The starting design was a 91-residue minibinder that laid its first helix across the strands and loops of its target, a DUF2513 domain-containing protein from Pseudomonadota. All structures and outcomes described here were computed, and none was measured experimentally.

Target sequence: MKRNWDVIRKILLKVEALPTEDSSLNSSDMNSEGIDSETGAYHMRLLIEAGMVKGVCNNAIMGPAICNAKSLTWSGHEFLDGIKRETVWNKVKETAREKGLDLSIDVIKAAAKAIVSQLLS

Starting binder: SLPQMIVTAIYRKLYTHYMVRINHHILNIEDKKEQLAEALAEGGKDKKLIKMVKRKIKYNKIMLKINQKMLAIVKKIYMKIMAYLIKKANQ

A model of the two together, with the target as the first chain:
């Protein structure tokens, strides 16, 4: 399965929006966004492994992994803050496409910085 | 077979339900243990916070054990039903 950066951004937004410190987002909760549980679990595991999300995943013998996300880490917040605004996120994707670049953490950060610098100039 | 597929589908849903709850309580225990350690490192002066955090740890530990027991029961029931269905299919 390939990384879907729209799914990654949606997970980060939903984790940030959790109502209480005792709440968590599970991989099946992504179904409300039209994202199947396998896709949700895949991206939650990647975000936990990358150190952007505090959470736990368990492999299931007869289905997709079951993941819960509790909070964003410092690096998770920093990454999300750069692409939180939908207008900025859309420009990041367009900029990468125009330059023939695949999305990555470094490409996204660089594009977001460039867009913010243009806005402030 | 169809009965085996139906029983397995029900088991998969129940397993997911209890595992989501187990993960939730594990994460809350870890979070509250960090809060408790921080409060004690600051001198333990906020006694109201310390009592509340300790109570939440206890609550989440109880809920964790309950959900682990429920999952164990669900597993045992599934295994018994599957054994029966396999035996019946061989007759």
């Amino acid at each position: 399965m390939k990384r879907n950066w729209d799914v990654i951004r949606k997970i980060l937004l939903k984790v940030e929006a959790l109502p209480t410190e005792d709440s968590s987002l599970n991989s099946s909760d992504m179904n409300s966004e039209g994202i199947d549980s396998e896709t949700g679990a895949y991206h939650m595991r990647l975000l936990i492994e990358a150190g952007m999300v505090k959470g736990v995943c368990n492999n299931a013998i007869m289905g997709p992994a079951i993941c819960n996300a509790k909070s964003l880490t410092w690096s998770g917040h920093e990454f999300l803050d750069g692409i939180k605004r939908e207008t900025v996120w859309n420009k990041v994707k367009e900029t990468a496409r125009e330059k023939g670049l695949d999305l990555s953490i470094d490409v996204i950060k660089a594009a977001a910085k460039a867009i913010v610098s243009q806005l402030l100039s | 077979s169809l009965p085996q597929m139906i029983v397995t589908a029900i088991y998969r849903k129940l397993y997911t339900h209890y595992m989501v709850r187990i993960n939730h309580h594990i994460l809350n225990i870890e979070d509250k243990k960090e809060q408790l350690a921080e409060a004690l490192a600051e001198g333990g002066k906020d006694k109201k916070l310390i009592k509340m955090v300790k109570r939440k740890i206890k609550y989440n530990k109880i809920m964790l054990k309950i959900n682990q027991k429920m999952l164990a029961i669900v597993k045992k029931i599934y295994m018994k039903i599957m054994a029966y269905l396999i035996k019946k299919a061989n007759q």

Early in that helix, binder Thr8, Tyr11 and Arg12 gathered around Met62 in a target loop. In the middle, binder Met19, Asn23 and Leu27 lay against strands bearing target Val56, Asn58, Ile66 and Asn68. Farther along, polar and charged side chains faced target Glu21, Asp22, Lys54 and Lys70, while binder Lys56 reached from the second helix to target Asp22. Each variant introduced binder mutations into the current lead, the best design up to that point.

The first variant combined Val20Ser, Asn23Phe, Glu34Lys and Met79Arg. Val20 had touched target Asn26 and Asn68, Asn23 had hydrogen-bonded to target Asn58, Asn68 and the Ile66 backbone, and Glu34 had paired with target Lys54. Met79, on the second helix, had no steady contact. Predicted affinity fell sharply, and the binder could not be placed reliably. Replacing a small hydrogen-bonding amide with a bulky ring was a plausible cause, though no mutation was isolated.

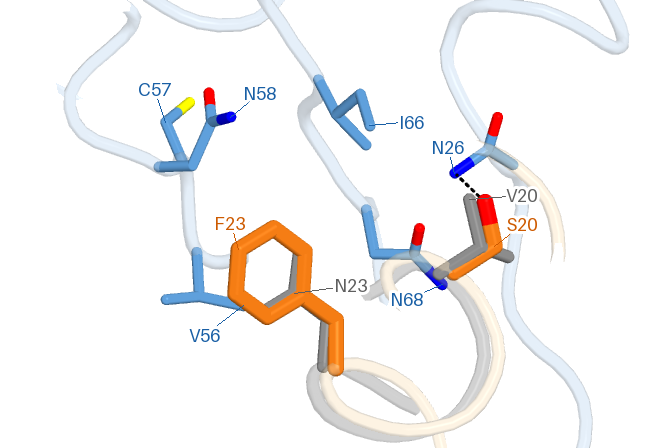
Asn23Phe and Val20Ser are shown with old side chains in gray, new ones in orange, and target residues including Asn26, Asn58 and Asn68 in blue. Dashes in these pictures mark polar contacts in a single prediction; the text follows the consensus of the predictions, so the two can differ.

Asn23Val alone changed the same amide, which had also rested against target Val56. This variant was strongly disfavored by the calculation and had no dependable binding mode. Valine offers no side-chain hydrogen bonds, and its branching near the backbone may also have fitted poorly.

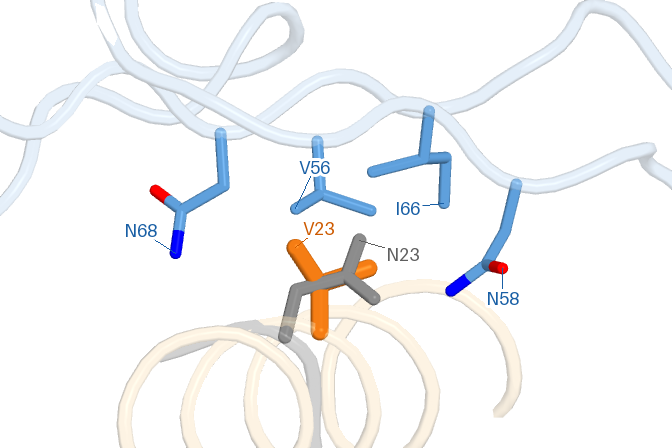
Asn23Val is shown with target Val56, Asn58, Ile66 and Asn68.

Asn23Ile altered that strand-facing position alongside Gln35Asn, which shortened a side chain hydrogen-bonded to target Glu21. The pair was predicted to weaken binding greatly. No clear placement emerged, as might be expected if isoleucine shared the drawbacks of valine, although Gln35Asn could have contributed.

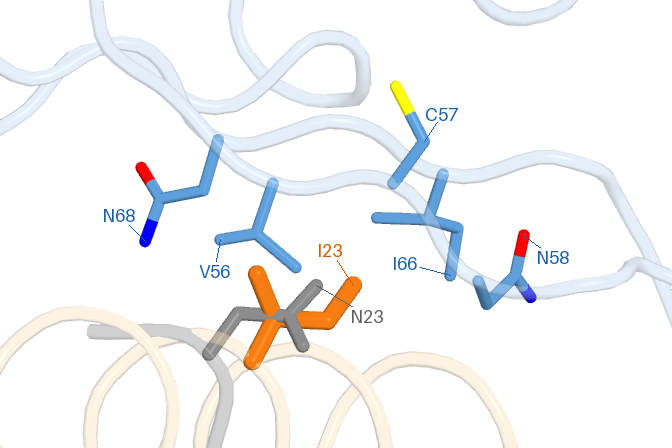
Asn23Ile appears beside target Val56, Asn58, Ile66 and Asn68.

Asp31Glu lengthened an acid lying against target Lys70 and near target Glu21. The mutation was predicted to be harmful. Glu31 gained a salt bridge to target Lys70 but now approached both target acids, Glu21 and Asp22, and binder Asn28 lost its hold on the latter. Repulsion and the disturbed neighbor probably outweighed the new pairing.

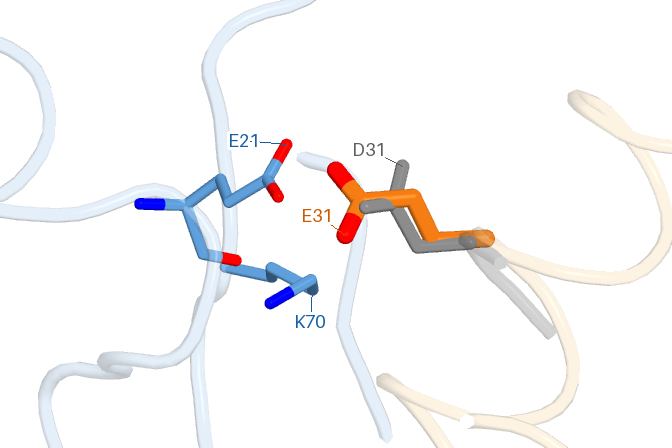
Asp31Glu is shown with target Glu21 and Lys70.

Another variant joined Asp31Glu to Val20Met, enlarging the residue beside target Asn26. It was predicted to bind far more weakly, and its position on the target was uncertain. Because Asp31Glu alone had cost less, methionine appeared to add to the damage, perhaps for lack of room.

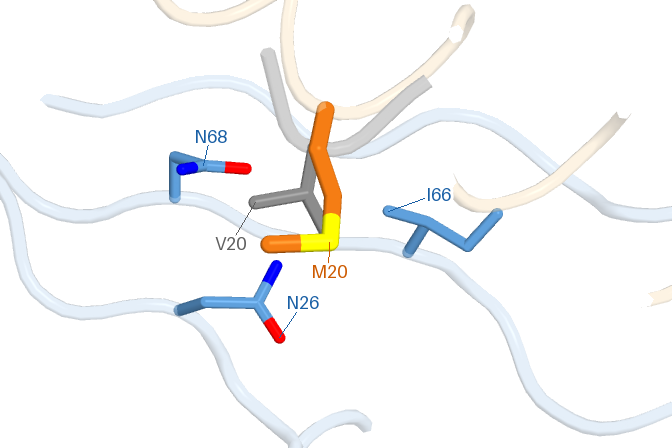
Val20Met is shown with target Asn26, Ile66 and Asn68.

Val20Ser, Asn28Asp, Lys32Tyr and Tyr59Lys were made together. Val20 had leaned on target Asn26, Asn28 had hydrogen-bonded to target Lys70 and the Asp22 backbone, and Lys32 had paired with both target acids; Tyr59 had no lasting partner. Predicted affinity fell. Ser20 hydrogen-bonded to target Asn26 and Asn68, but Tyr32 made no steady contact, and Asp28, though paired with target Lys70, sat close to target Asp22. A poorer charge match to the acidic loop was the likely cost.

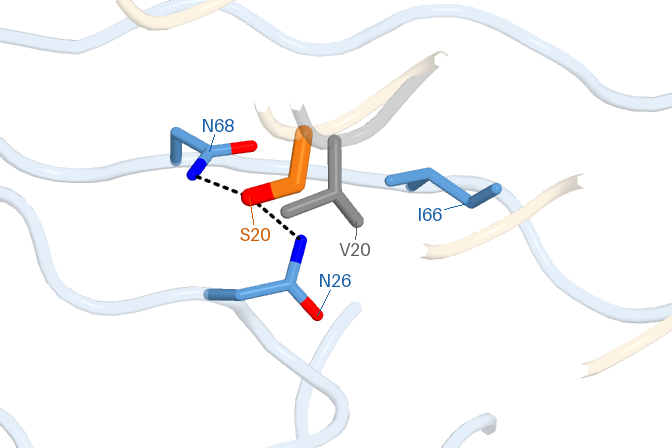
Val20Ser appears beside target Asn26, Ile66 and Asn68.

Asp31Lys and Lys32Gln replaced the acid beside target Lys70 and the lysine bridging target Glu21 and Asp22. The calculation disfavored the combination. Lys31 paired with target Asp22, Gln32 found no partner, and the binder shifted, drawing its Tyr11 and Arg12 off target Met62. Moving the positive charge by one residue apparently affected the seating of the whole helix.

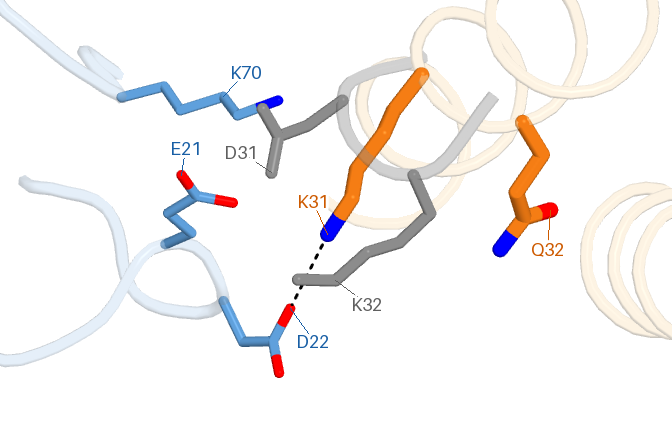
Asp31Lys and Lys32Gln are shown with target Glu21, Asp22 and Lys70.

Met19Arg replaced a side chain resting on target Asn58 and Ile66, while Asn23Gln lengthened the amide bonded to the strands. Together they were predicted to weaken binding. Gln23 kept the same hydrogen-bond partners, but Arg19 touched only target Ile66, and binder Arg12 lost its bond to the target Met62 backbone. Either poorer packing by arginine or strain from the longer amide could have been responsible.

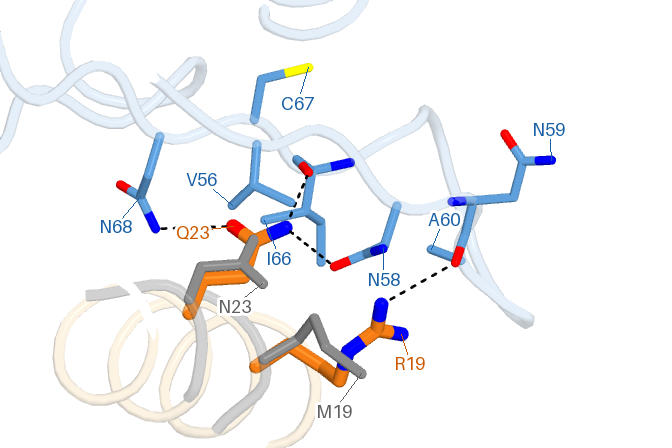
Asn23Gln and Met19Arg appear among target residues including Val56, Asn58, Ile66 and Asn68.

The next variant carried Arg12Met, Leu27Phe, Asn28Phe and Glu34Lys. Leu27 had nestled against target Gly55, Val56, Asn68 and Lys70, and the other three had made polar contacts with target Met62, Asp22, Lys70 and Lys54. It was predicted to bind more weakly. The binder moved, Met12 met target Pro64, Phe27 missed target Asn68, and Phe28 and Lys34 were left without partners. The lost polar contacts probably mattered, but their effects could not be separated.

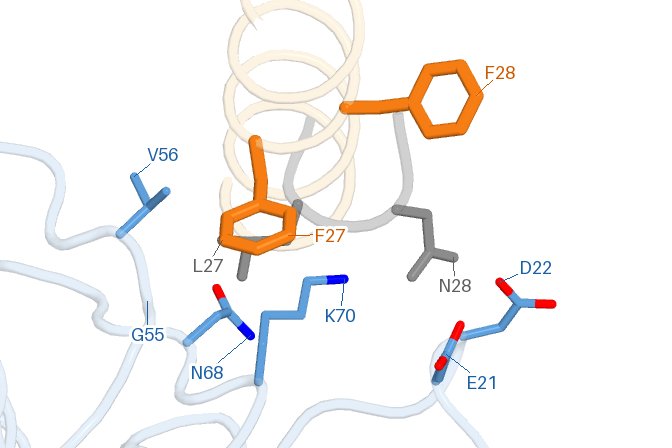
Leu27Phe and Asn28Phe are shown with target residues including Asp22, Val56, Asn68 and Lys70.

Asn28Gln added one carbon to the side chain linking target Lys70 and the Asp22 backbone. Predicted affinity dropped. Gln28 still touched target Asp22 but traded both hydrogen bonds for one to the target Glu21 backbone, suggesting that the shorter amide better matched the local spacing.

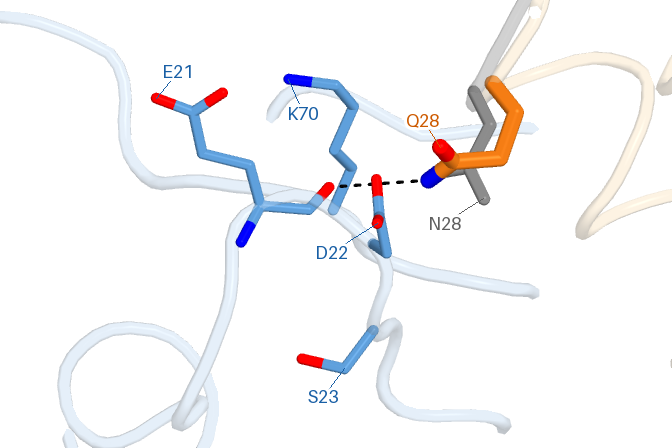
Asn28Gln is shown with target Glu21, Asp22, Ser23 and Lys70.

Val53Leu changed a second-helix residue with no steady target contact. The mutation was predicted to be helpful, and this variant became the current lead. Leu53 did not engage the target either, so the contacts did not explain the gain. Leucine suits helices better than valine and may have steadied the binder's fold.

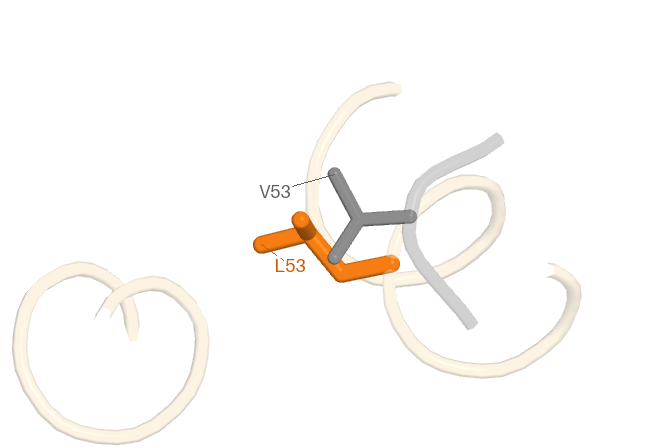
Val53Leu is shown with no target residue near enough to draw.

With Leu53 retained, Val20Ser and Gln35Arg changed the valine beside target Asn26 and the glutamine bonded to target Glu21. Predicted affinity rose, and both were carried forward. Ser20 added hydrogen bonds to target Asn26 and Asn68. Arg35 formed a salt bridge with target Glu21, which also exchanged binder Lys32 for binder Lys56 as a partner. A small hydroxyl between amides and a cation beside an acid both seemed well matched, though neither earned sole credit.

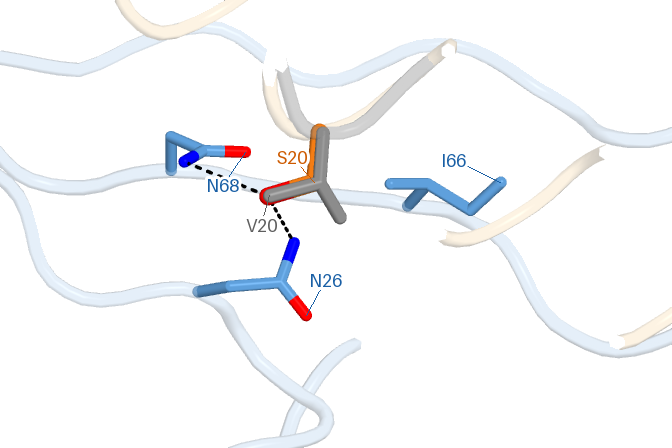
Val20Ser is shown with target Asn26, Ile66 and Asn68.

Glu38Lys and Met52Arg, one on each helix, altered residues that had not engaged the target. They were predicted to be harmless but of no clear benefit, and the current lead stood. Arg52 paired with target Glu21, while binder Arg12 lost its bond to the target Met62 backbone. An acid already served by binder Arg35 and Lys56 perhaps had little more to offer.

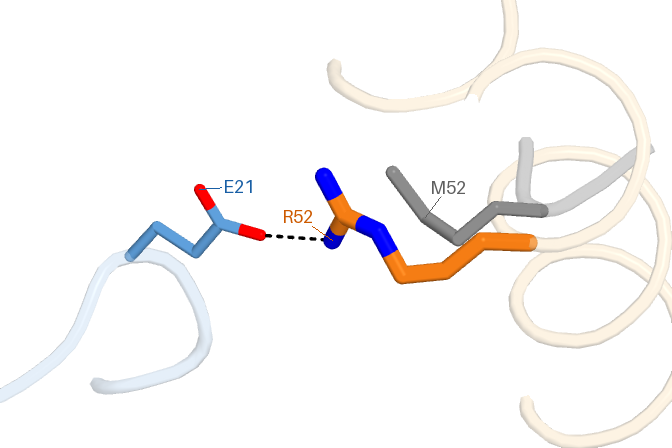
Met52Arg appears beside target Glu21.

Asn23Tyr and Asn28Ser replaced two amides, the first bonded to target Asn58, Ile66 and Asn68, the second to target Asp22 and Lys70. The pair was predicted to be very harmful, leaving no trustworthy model of the complex. The resemblance to the Asn23Phe variant suggested that a ring did not fit there, although neither aromatic mutation was tested alone.

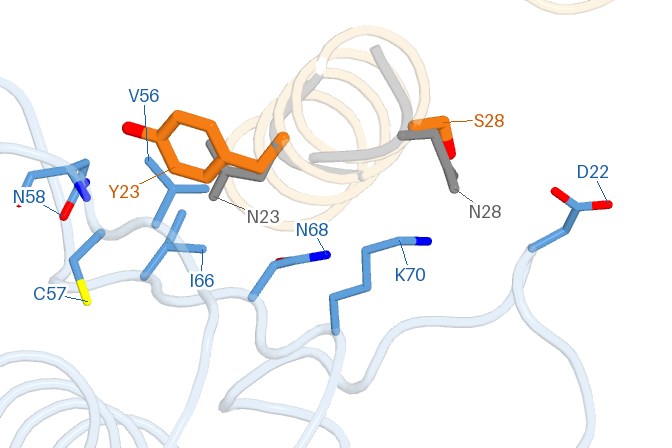
Asn23Tyr and Asn28Ser are shown with target residues including Asp22, Asn58, Asn68 and Lys70.

Tyr11Phe, His24Asn, Glu38Lys and Lys75Ile formed another variant. Tyr11 had rested on target Met62, and His24 had touched target Ser23 while hydrogen-bonding to target Ser24 and the Asp22 backbone; the other two had no steady contacts. The calculation favored this set, which became the current lead. Asn24 preserved both hydrogen bonds, and binder Phe11 and Tyr15 gained contact with target Ile61, although binder Arg12 lost its bond to the target backbone. Broader nonpolar packing on the loop was a plausible reason, but individual contributions remained unresolved.

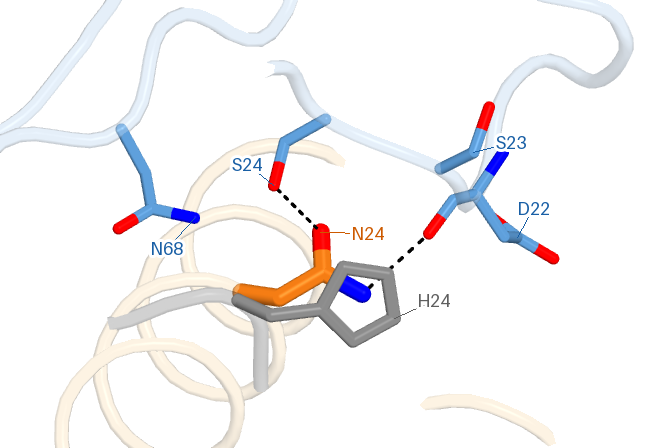
His24Asn is shown with target Asp22, Ser23, Ser24 and Asn68.

Asn23Leu replaced the strand-bound amide, and Tyr78Phe changed a second-helix residue that by then touched target Met62. The variant was predicted to bind more weakly than the current lead. Leu23 lay against target Val56, Cys57, Ile66, Cys67 and Asn68 without hydrogen bonds, Phe78 left target Met62, and binder Phe11 and Tyr15 lost target Ile61. Leucine seemed to fit without replacing the amide's bonds, though the missing tyrosine hydroxyl may also have mattered.

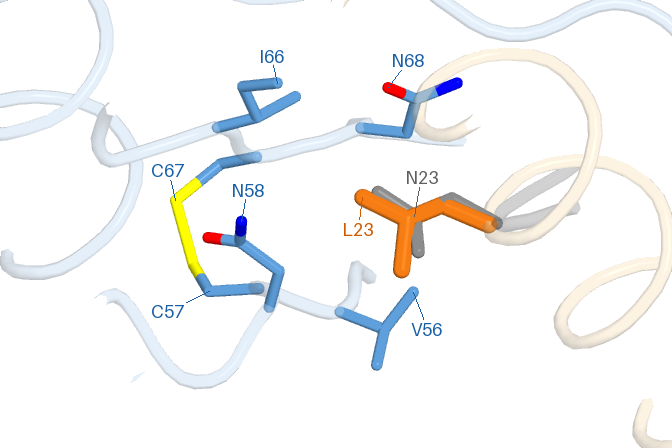
Asn23Leu appears among target residues including Val56, Cys57, Ile66, Cys67 and Asn68.

The best design overall carried Tyr11Phe, Val20Ser, His24Asn, Gln35Arg, Glu38Lys, Val53Leu and Lys75Ile. It had a confidently modelled interface and was predicted to bind far more tightly than the starting design.

Final binder: SLPQMIVTAIFRKLYTHYMSRINNHILNIEDKKERLAKALAEGGKDKKLIKMLKRKIKYNKIMLKINQKMLAIVIKIYMKIMAYLIKKANQ

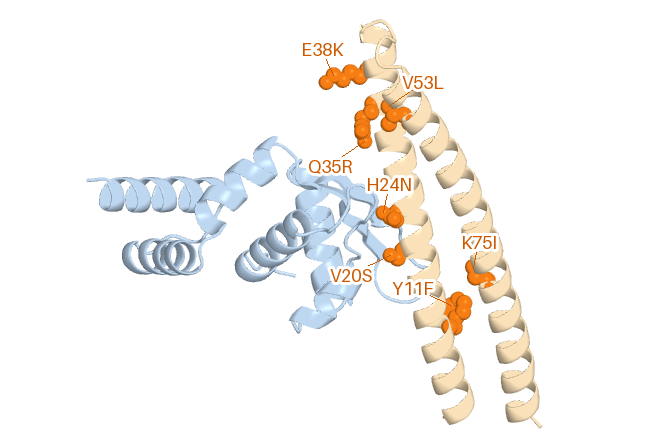
The whole final complex shows the target in pale blue and the binder in pale orange, with side chains that differ from the start as orange spheres.

The predictions favored a helix centered on binder Asn23, hydrogen-bonded to target Asn58, Asn68 and the Ile66 backbone and flanked by nonpolar packing from binder Met19 and Leu27. Every variant that replaced this asparagine was disfavored, most severely those with aromatic or beta-branched side chains there. Nearby, short polar residues were preferred: binder Ser20 for target Asn26 and Asn68, binder Asn24 for target Ser24 and Asp22, and binder Asn28 for target Asp22 and Lys70.

At one end, the favored design covered target Ile61 and Met62 with the aromatic rings of binder Phe11, Tyr15 and Tyr78. At the other, it met target Glu21 and Asp22 with positive charges at binder positions 32, 35 and 56. Away from the interface, leucine was preferred to valine at binder position 53. The predictions argued against methionine at binder position 20, a longer amide at 28 and a longer acid at 31 and, less certainly, against giving up the lysine at 32.